# Fitting an antibody to a mixed polar and nonpolar site on a thioesterase

A surface that mixes nonpolar side chains with charged ones poses a chemical problem: a binder must cover the first without stripping water from the second and leaving them unpaired. This site on a thioesterase from Alcaligenaceae is such a surface, built largely from loops.

Target sequence: MSNHDIPSGFRLLNRNSPFSDLTGPYFEQVDENGKHTVLGIRLTHEHLNKIGVAHGGTMMTIADNAFGDAILAHYDHPVAFVTVTLNSEFMSPAKAGDWVEARVKIHRAGKRMIFASCALTVEGKNVFNASGVFSLIEKRQA

Starting antibody Fv: VH: QVQLVQSGAEVKKPGASVKVSCKASGYTFELYEIHWVRQAPGQGLEWMGYIRSLYSRIKYNEKFKGKATMTSDTSASTAYMELSSLRSDDTAVYYCARLSLKSPSLAYWGQGTTVTVSS VL: DIVMTQSPSTLSASVGDRVTITCKASQSIYKWLAWYQQKPGKAPKLLISDASKLQSGVPSRFSGSGSGTEFTLTISSLQPDDFATYFCQQSFSSPWTFGQGTKLEIK

This is the structural model for those sequences.
Amino acid sequence: MSNHDIPSGFRLLNRNSPFSDLTGPYFEQVDENGKHTVLGIRLTHEHLNKIGVAHGGTMMTIADNAFGDAILAHYDHPVAFVTVTLNSEFMSPAKAGDWVEARVKIHRAGKRMIFASCALTVEGKNVFNASGVFSLIEKRQA
Amino acid sequence: QVQLVQSGAEVKKPGASVKVSCKASGYTFELYEIHWVRQAPGQGLEWMGYIRSLYSRIKYNEKFKGKATMTSDTSASTAYMELSSLRSDDTAVYYCARLSLKSPSLAYWGQGTTVTVSS
Amino acid sequence: DIVMTQSPSTLSASVGDRVTITCKASQSIYKWLAWYQQKPGKAPKLLISDASKLQSGVPSRFSGSGSGTEFTLTISSLQPDDFATYFCQQSFSSPWTFGQGTKLEIK
């Protein structure tokens, strides 16, 4: 079998973040305006716990990154925000070689609070869900 | 089709250094680890570590820290391993290998580079 | 480091024989074991990953089993092409380590 690596329509997503680099590499799909729509990652041996499935922390990290990407894409200007809550449901194990896709739905983006959920899928099957509440800081990074 | 092609055999004197190359083709070079494995004559296999060009990720087997230096050139799709301060017990075949997509196992191997250290 | 011990070190067998090679880990490596075949002057070839997953293009007479600390490679009916050296390898913990090898020779 050819060693094909990245699904069609995905491109490398560089966040210039040491933690993102450590836990990646990450990929994204974008819409016709270049705005982020889907986060992708192929799990490797370094994403696993000792029994050989994706570490719970790995799945949380993917979801947290996906929330950030989606929130930034939701606005037409730079925003800063912090996580207020982040809850998860581990539904099925993922393993090395799996291509994980994360899709965020923003349920409400108010003036100060953002309510969103994230589904992680492998071959269309939902393996992990997260929900989050985020607080806009409303200040630019200086 | 994934291929790994290594540089040719080397004969060196003790104290010298050698740089082995591993040219990759058939995949996006920078995204995947290249592992190095050595095999002394008539002996088993020893894992030396890996390099991934994207984000310059390098891990060494502690046994080979200071002996081996792994580098890469993304524009040439080539990984390198340099061995310094060669001794006769560094005589071995050195392989590069790439992981399977679906498991932490070495699915693709270079042909090997024989390094002979003799006085 | 996790020590991988293969047995036997050398095995003599005839075409058609059923052959079993054992690999023991010094601590649990769960399922993170691979088997390789190596012929003289050639690079190793991956046969089995994840203890039991047969690689594409590898004949079905090869099978692997085990988990934890004890693993086996079985060749159900030896063919002339199977005379080689076999290595197990753990990928659970750094540094990755190989067994010392089992040389399968024609009787």
């Amino acid at each position: 079998m050819s060693n094909h690596d990245i699904p069609s329509g995905f491109r490398l997503l560089n966040r210039n973040s040491p933690f993102s680099d450590l836990t990646g590499p990450y990929f994204e799909q974008v819409d016709e305006n270049g705005k982020h729509t889907v986060l992708g990652i192929r799990l490797t041996h370094e994403h696993l716990n000792k029994i050989g499935v994706a570490h719970g922390g790995t799945m949380m990290t993917i979801a947290d990154n996906a929330f950030g990407d989606a929130i930034l894409a939701h606005y037409d200007h730079p925003v800063a925000f912090v996580t207020v809550t982040l809850n998860s449901e581990f539904m099925s194990p993922a393993k090395a070689g799996d291509w994980v896709e994360a899709r965020v739905k923003i349920h409400r983006a108010g003036k100060r609070m953002i309510f969103a959920s994230c589904a992680l899928t492998v071959e269309g099957k939902n393996v992990f869900n997260a929900s989050g509440v985020f607080s806009l800081i409303e200040k630019r990074q200086a | 089709q994934v291929q790994l092609v290594q540089s040719g055999a080397e004969v060196k004197k003790p104290g010298a250094s050698v740089k082995v190359s591993c040219k990759a083709s058939g995949y996006t070079f920078e995204l995947y680890e290249i592992h190095w494995v050595r095999q002394a004559p008539g002996q088993g296999l020893e894992w030396m570590g890996y390099i991934r060009s994207l984000y310059s990720r390098i891990k060494y087997n502690e046994k080979f820290k200071g002996k081996a230096t792994m580098t890469s050139d993304t524009s040439a799709s080539t990984a390198y391993m340099e061995l310094s301060s060669l001794r006769s017990d560094d005589t071995a075949v050195y392989y590069c290998a790439r992981l399977s997509l679906k498991s932490p196992s070495l699915a693709y191997w270079g042909q090997g580079t024989t390094v002979t250290v003799s006085s | 480091d996790i020590v991988m011990t293969q047995s036997p070190s050398t095995l003599s067998a005839s075409v058609g024989d059923r052959v079993t090679i054992t690999c023991k880990a010094s601590q649990s490596i769960y399922k993170w074991l691979a088997w390789y075949q190596q012929k003289p002057g050639k690079a190793p070839k991956l046969l089995i990953s994840d203890a039991s997953k047969l690689q594409s293009g590898v004949p079905s007479r090869f099978s692997g089993s085990g988990s934890g600390t004890e693993f086996t490679l079985t060749i159900s009916s030896l063919q002339p092409d199977d005379f080689a050296t076999y290595f197990c390898q753990q990928s659970f913990s750094s540094p990755w380590t190989f067994g010392q090898g089992t040389k399968l020779e024609i009787k």

Every structure and outcome here is a computed prediction, with nothing measured in a laboratory. Binder residues are labelled heavy or light and numbered sequentially along each chain. Each trial makes a substitution in the reference, the best design so far, and is compared with it.

## Trial 1: heavy Y50S

Heavy Y50S is classed, by prediction, as affinity-enhancing. In CDR-H2, the tyrosine hydrogen-bonds to target E46, whereas serine has no lasting partner. Heavy E33 also loses its hydrogen bond and packing with target H45. These losses do not explain the gain, though a smaller residue may relieve crowding. The variant becomes the reference.

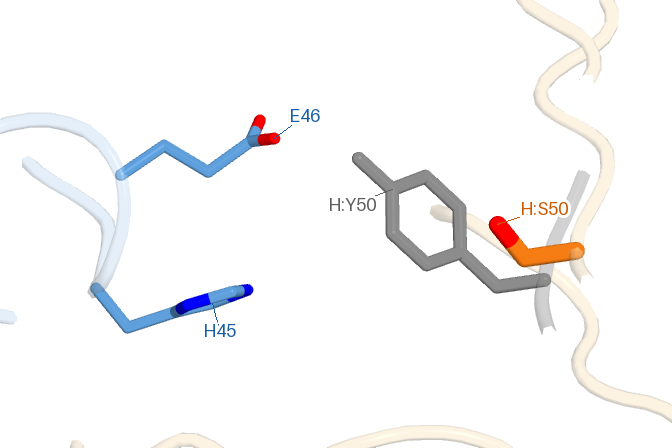
Heavy Y50S beside target H45 and E46, with the old side chain gray, the new one orange and target residues blue. Each close-up shows one of several predicted models, with close polar atoms joined by dashes; the description keeps to bonds found in a majority of the models.

## Trial 2: heavy L101Y

With heavy L101Y, the binder is expected to bind about as avidly as the reference. The CDR-H3 leucine makes a backbone-to-backbone hydrogen bond with target G97, while tyrosine only grazes target D5, A96 and G97. The ring brings no evident benefit, and leucine stays.

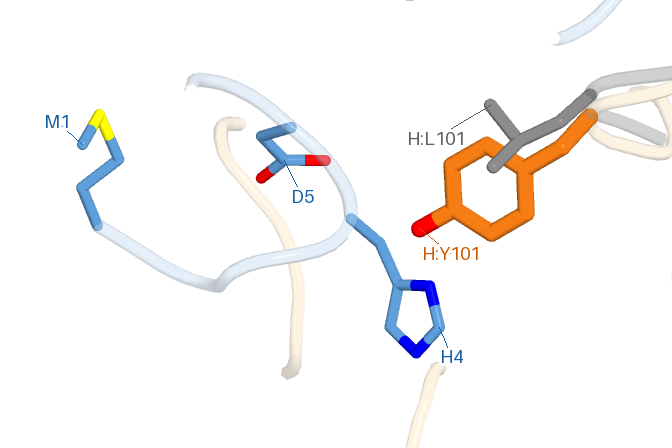
Heavy L101Y with target M1, H4 and D5.

## Trial 3: heavy L31F

Heavy L31F makes the modelled binder hold the target much as before. Leucine and phenylalanine at this CDR-H1 position both rest against target I6 and F27. The nonpolar patch seems to accept a ring without rewarding it, and the reference is unchanged.

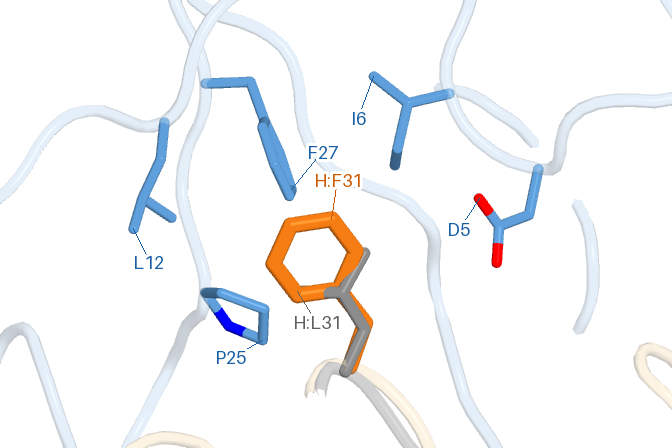
Heavy L31F with target D5, I6, L12, P25 and F27.

## Trial 4: heavy L31M

The prediction for heavy L31M is impaired binding. Methionine meets target I6 and F27 just as leucine does, so the contacts leave the loss unexplained. Its flexible, unbranched chain may cost more to immobilize than leucine or phenylalanine does. Leucine is kept.

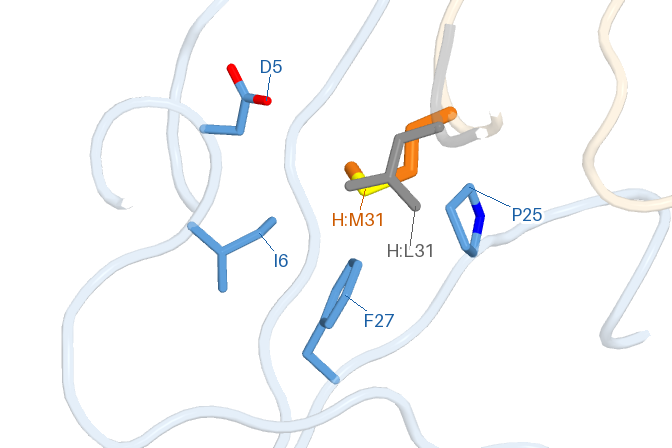
Heavy L31M with target D5, I6, P25 and F27.

## Trial 5: heavy L54V

Grafting heavy L54V onto the reference greatly loosens its predicted grip. The CDR-H2 leucine lies against target L12 and P25, but the valine variant cannot be placed reliably on the target. Valine is shorter and branches nearer the backbone, so it may fail to reach this patch.

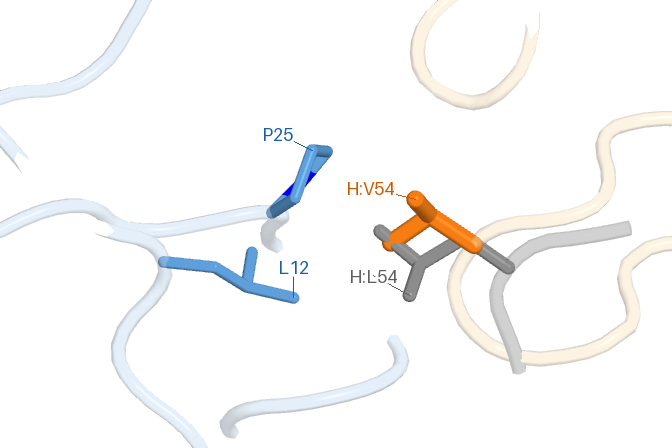
Heavy L54V with target L12 and P25.

## Trial 6: heavy P104N

Heavy P104N is computed to be affinity-reducing. Both CDR-H3 residues sit against target H45. With asparagine, light W32 gains packing with target H45 and L48, while heavy L101 loses its backbone bond to target G97. That loss, or partial burial of a polar amide, may outweigh the added packing.

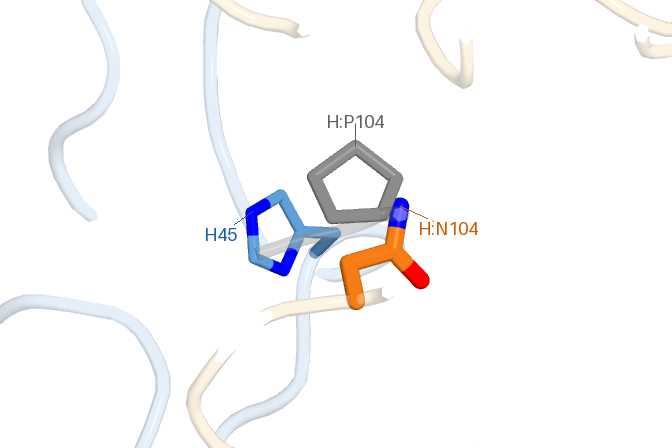
Heavy P104N with target H45.

## Trial 7: heavy L31D

The binder with heavy L31D is expected to bind far less avidly than the reference. Leucine covers target I6 and F27, whereas aspartate yields no dependable complex. Burying a carboxylate against these nonpolar residues is probably costly, and nearby target D5 may repel it.

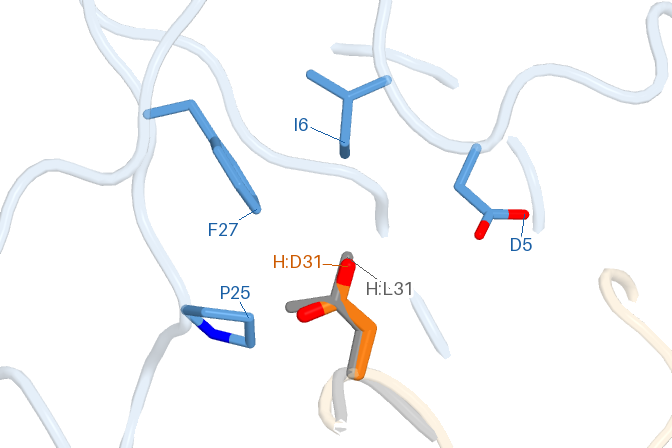
Heavy L31D, laid onto the earlier design's pose, with target D5, I6, P25 and F27.

## Trial 8: heavy Y55G

Heavy Y55G makes the modelled binder hold the target far worse. The CDR-H2 tyrosine lies across target D21 and P25, and with glycine the binding arrangement becomes uncertain. Removing the side chain likely sacrifices that packing and may also make the loop more mobile.

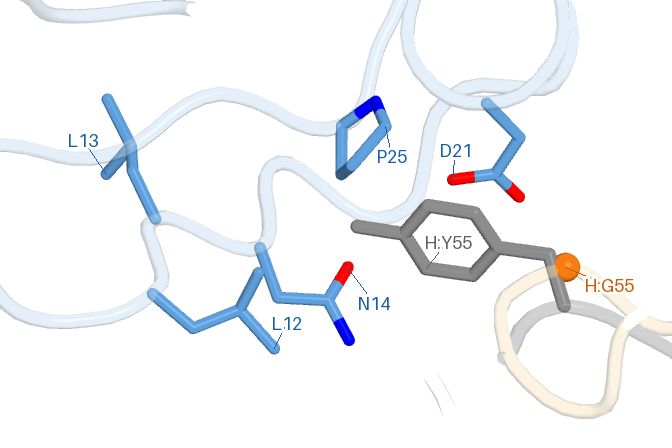
Heavy Y55G with target L12, L13, N14, D21 and P25.

## Trial 9: heavy Y55N

For heavy Y55N, the computed result is impaired binding. Asparagine keeps tyrosine's contact with target D21 but misses P25. Elsewhere, heavy T28 loses its hydrogen bond to target D5, and light F92 its packing against target K50. The loss is milder than with glycine, suggesting that partial coverage helps but cannot replace the ring.

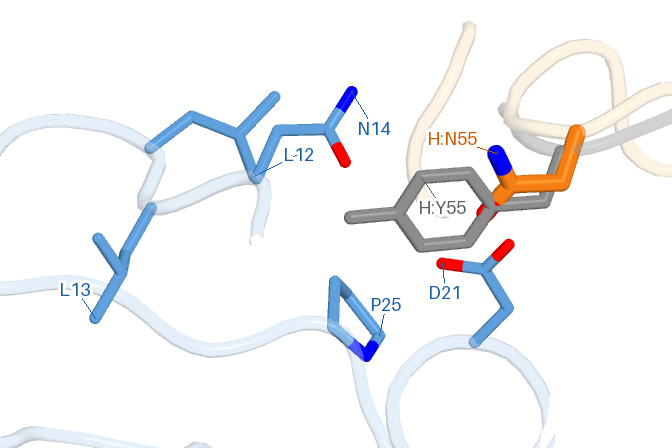
Heavy Y55N with target L12, L13, N14, D21 and P25.

## Trial 10: heavy L99Q

Placing heavy L99Q in the reference loosens its predicted grip. In CDR-H3, glutamine retains leucine's packing against target H45 and adds a hydrogen bond to it. Heavy L101 gains contact with target R42, and heavy K102 with target A96 and G97.

However, heavy L54 parts from target L12, and hydrogen bonds disappear between heavy L101 and target G97 and between light W32 and the target K50 backbone. A new polar contact apparently does not pay for disturbing the wider interface.

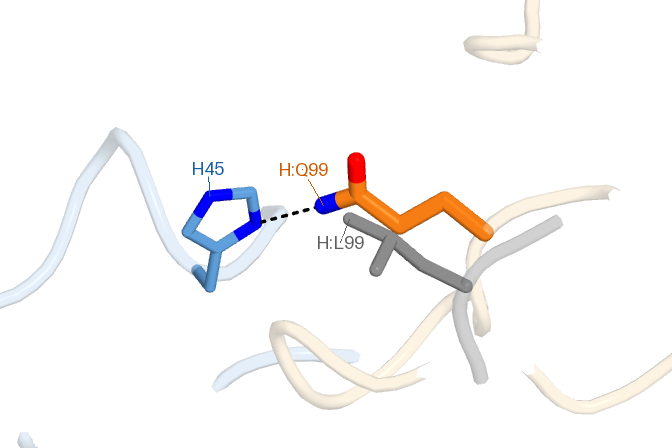
Heavy L99Q with target H45.

## Trial 11: heavy R52N

Heavy R52N is classed, by prediction, as strongly affinity-reducing. The CDR-H2 arginine only brushes target D21, G24 and P25, yet asparagine leaves no reliable placement. Such slight contacts do not explain the result. Arginine may support the loop or offer favorable charge near target D21 and E46.

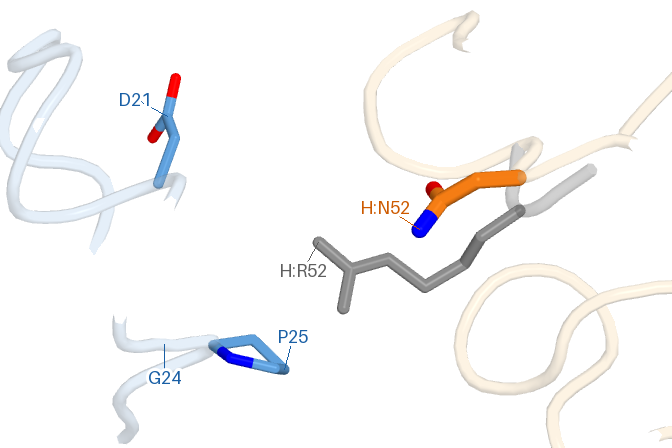
Heavy R52N with target D21, G24 and P25.

## Trial 12: heavy P104A

With heavy P104A, the binder is expected to bind more avidly than the reference. Alanine preserves proline's contact with target H45, while light W32 trades packing against target G52 for H45 and L48.

Light W32 gains the same partners with heavy P104N, which fares worse, so they cannot be the whole explanation. Alanine may allow that packing without the burden of a larger, polar amide. The reference now carries heavy Y50S/P104A.

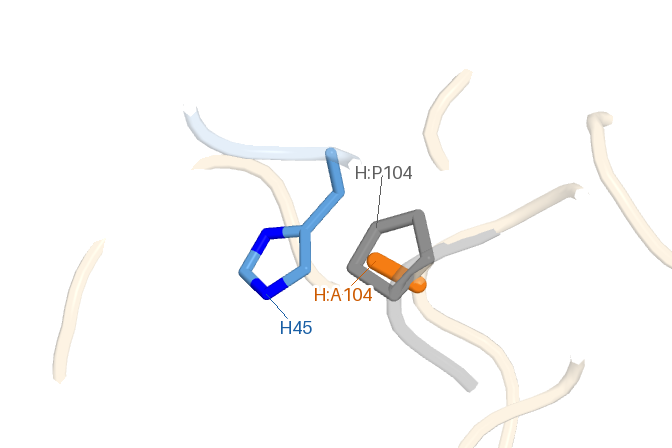
Heavy P104A with target H45.

## Trial 13: heavy R52S

Heavy R52S makes the modelled binder hold the target far worse. Arginine again only skims target D21, G24 and P25, and serine gives no trustworthy complex. As with asparagine, a short neutral group seems unable to replace arginine's charge or reach.

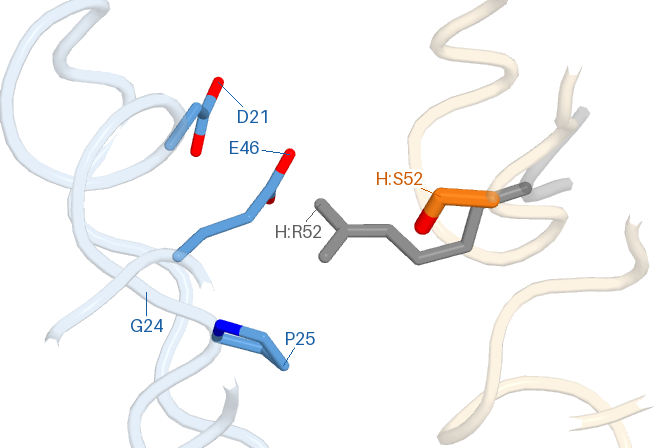
Heavy R52S with target D21, G24, P25 and E46.

## Trial 14: heavy K102S

The prediction for heavy K102S is essentially unaltered binding. Both lysine and serine make only glancing contact with target A96 and G97. This CDR-H3 charge appears dispensable, but removing it gains nothing, so lysine stays.

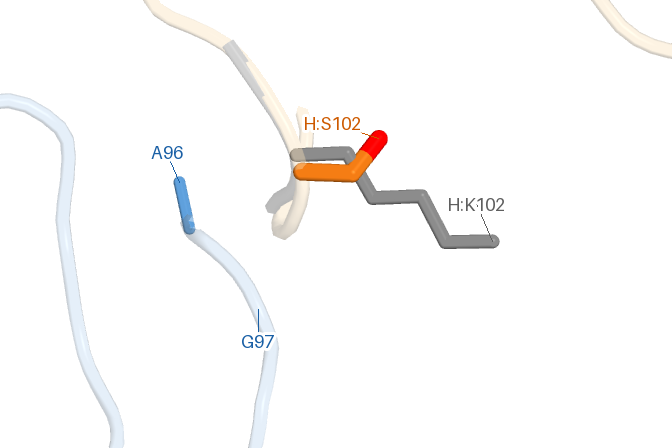
Heavy K102S with target A96 and G97.

## Trial 15: light W32E

Grafting light W32E onto the reference greatly loosens its computed grip. The CDR-L1 tryptophan presses against target H45 and L48 and hydrogen-bonds to the target K50 backbone. The glutamate variant has no credible docked arrangement, plausibly because it lacks both the broad ring and its hydrogen-bond donor.

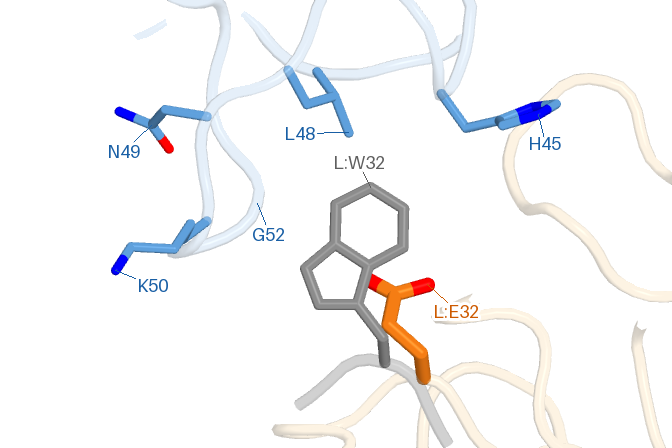
Light W32E with target H45, L48, N49, K50 and G52.

## Trial 16: heavy G26A

Heavy G26A is computed to be roughly affinity-neutral. In CDR-H1, glycine lightly touches target H4, and alanine target S2 and N3. An extra methyl group seems to matter little at this edge of the interface, and it is not carried forward.

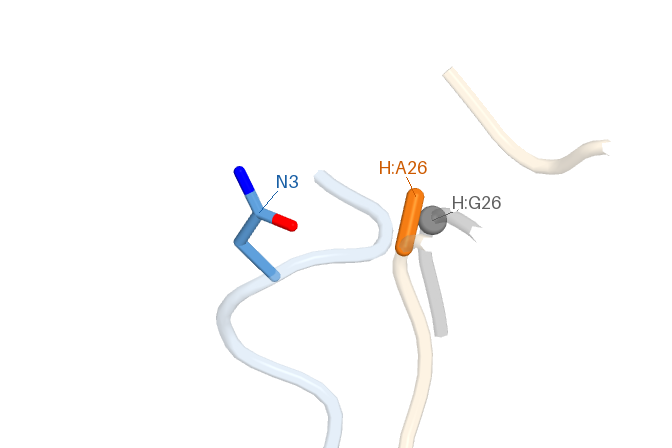
Heavy G26A with target N3.

## Trial 17: light Y30N

The binder with light Y30N is expected to bind far less avidly than the reference. The CDR-L1 tyrosine rests against target K50, while the asparagine variant cannot be positioned with confidence. A ring can cover lysine's hydrocarbon stem, which a short amide probably cannot.

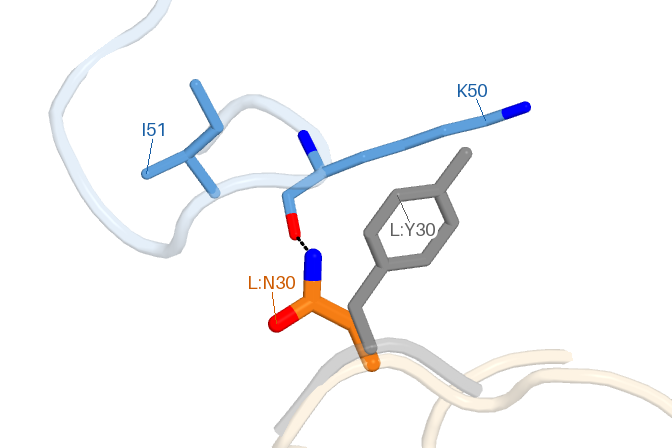
Light Y30N with target K50 and I51.

## The design with heavy Y50S/P104A

The best design of the series carries heavy Y50S/P104A. It is predicted to bind far better than the start, with moderate confidence in the modelled interface.

Its sequence: VH: QVQLVQSGAEVKKPGASVKVSCKASGYTFELYEIHWVRQAPGQGLEWMGSIRSLYSRIKYNEKFKGKATMTSDTSASTAYMELSSLRSDDTAVYYCARLSLKSASLAYWGQGTTVTVSS VL: DIVMTQSPSTLSASVGDRVTITCKASQSIYKWLAWYQQKPGKAPKLLISDASKLQSGVPSRFSGSGSGTEFTLTISSLQPDDFATYFCQQSFSSPWTFGQGTKLEIK

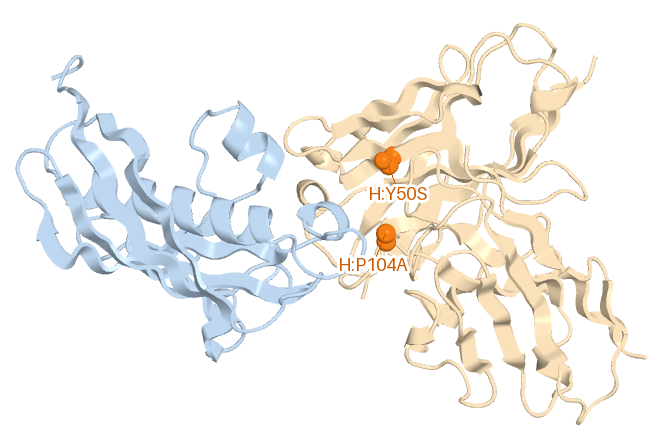
The whole final complex, with the target pale blue, the binder pale orange and the side chains of heavy Y50S/P104A as orange spheres.

## What this target wants from a binder

The predictions favor well-fitted nonpolar side chains: leucine or phenylalanine at heavy 31 against target I6 and F27, and leucine at heavy 54 against target L12 and P25. They favor rings at heavy Y55 over target D21 and P25, at light Y30 beside target K50, and at light W32 across target H45 and L48.

Around target H45 and E46, they prefer leucine at heavy 99 and small residues nearby, serine at heavy 50 and alanine at heavy 104. Heavy R52 is worth keeping despite its slight contacts. Heavy R57 and K59 form salt bridges with target E46 in the final model, though no trial tests them.

The predictions argue against shortening heavy R52 or L54, trading those rings for small or charged residues, placing methionine or aspartate at heavy 31, and introducing amides at heavy 99 or 104. An added hydrogen bond is no guarantee at this site, where the favored designs keep the surrounding packing intact.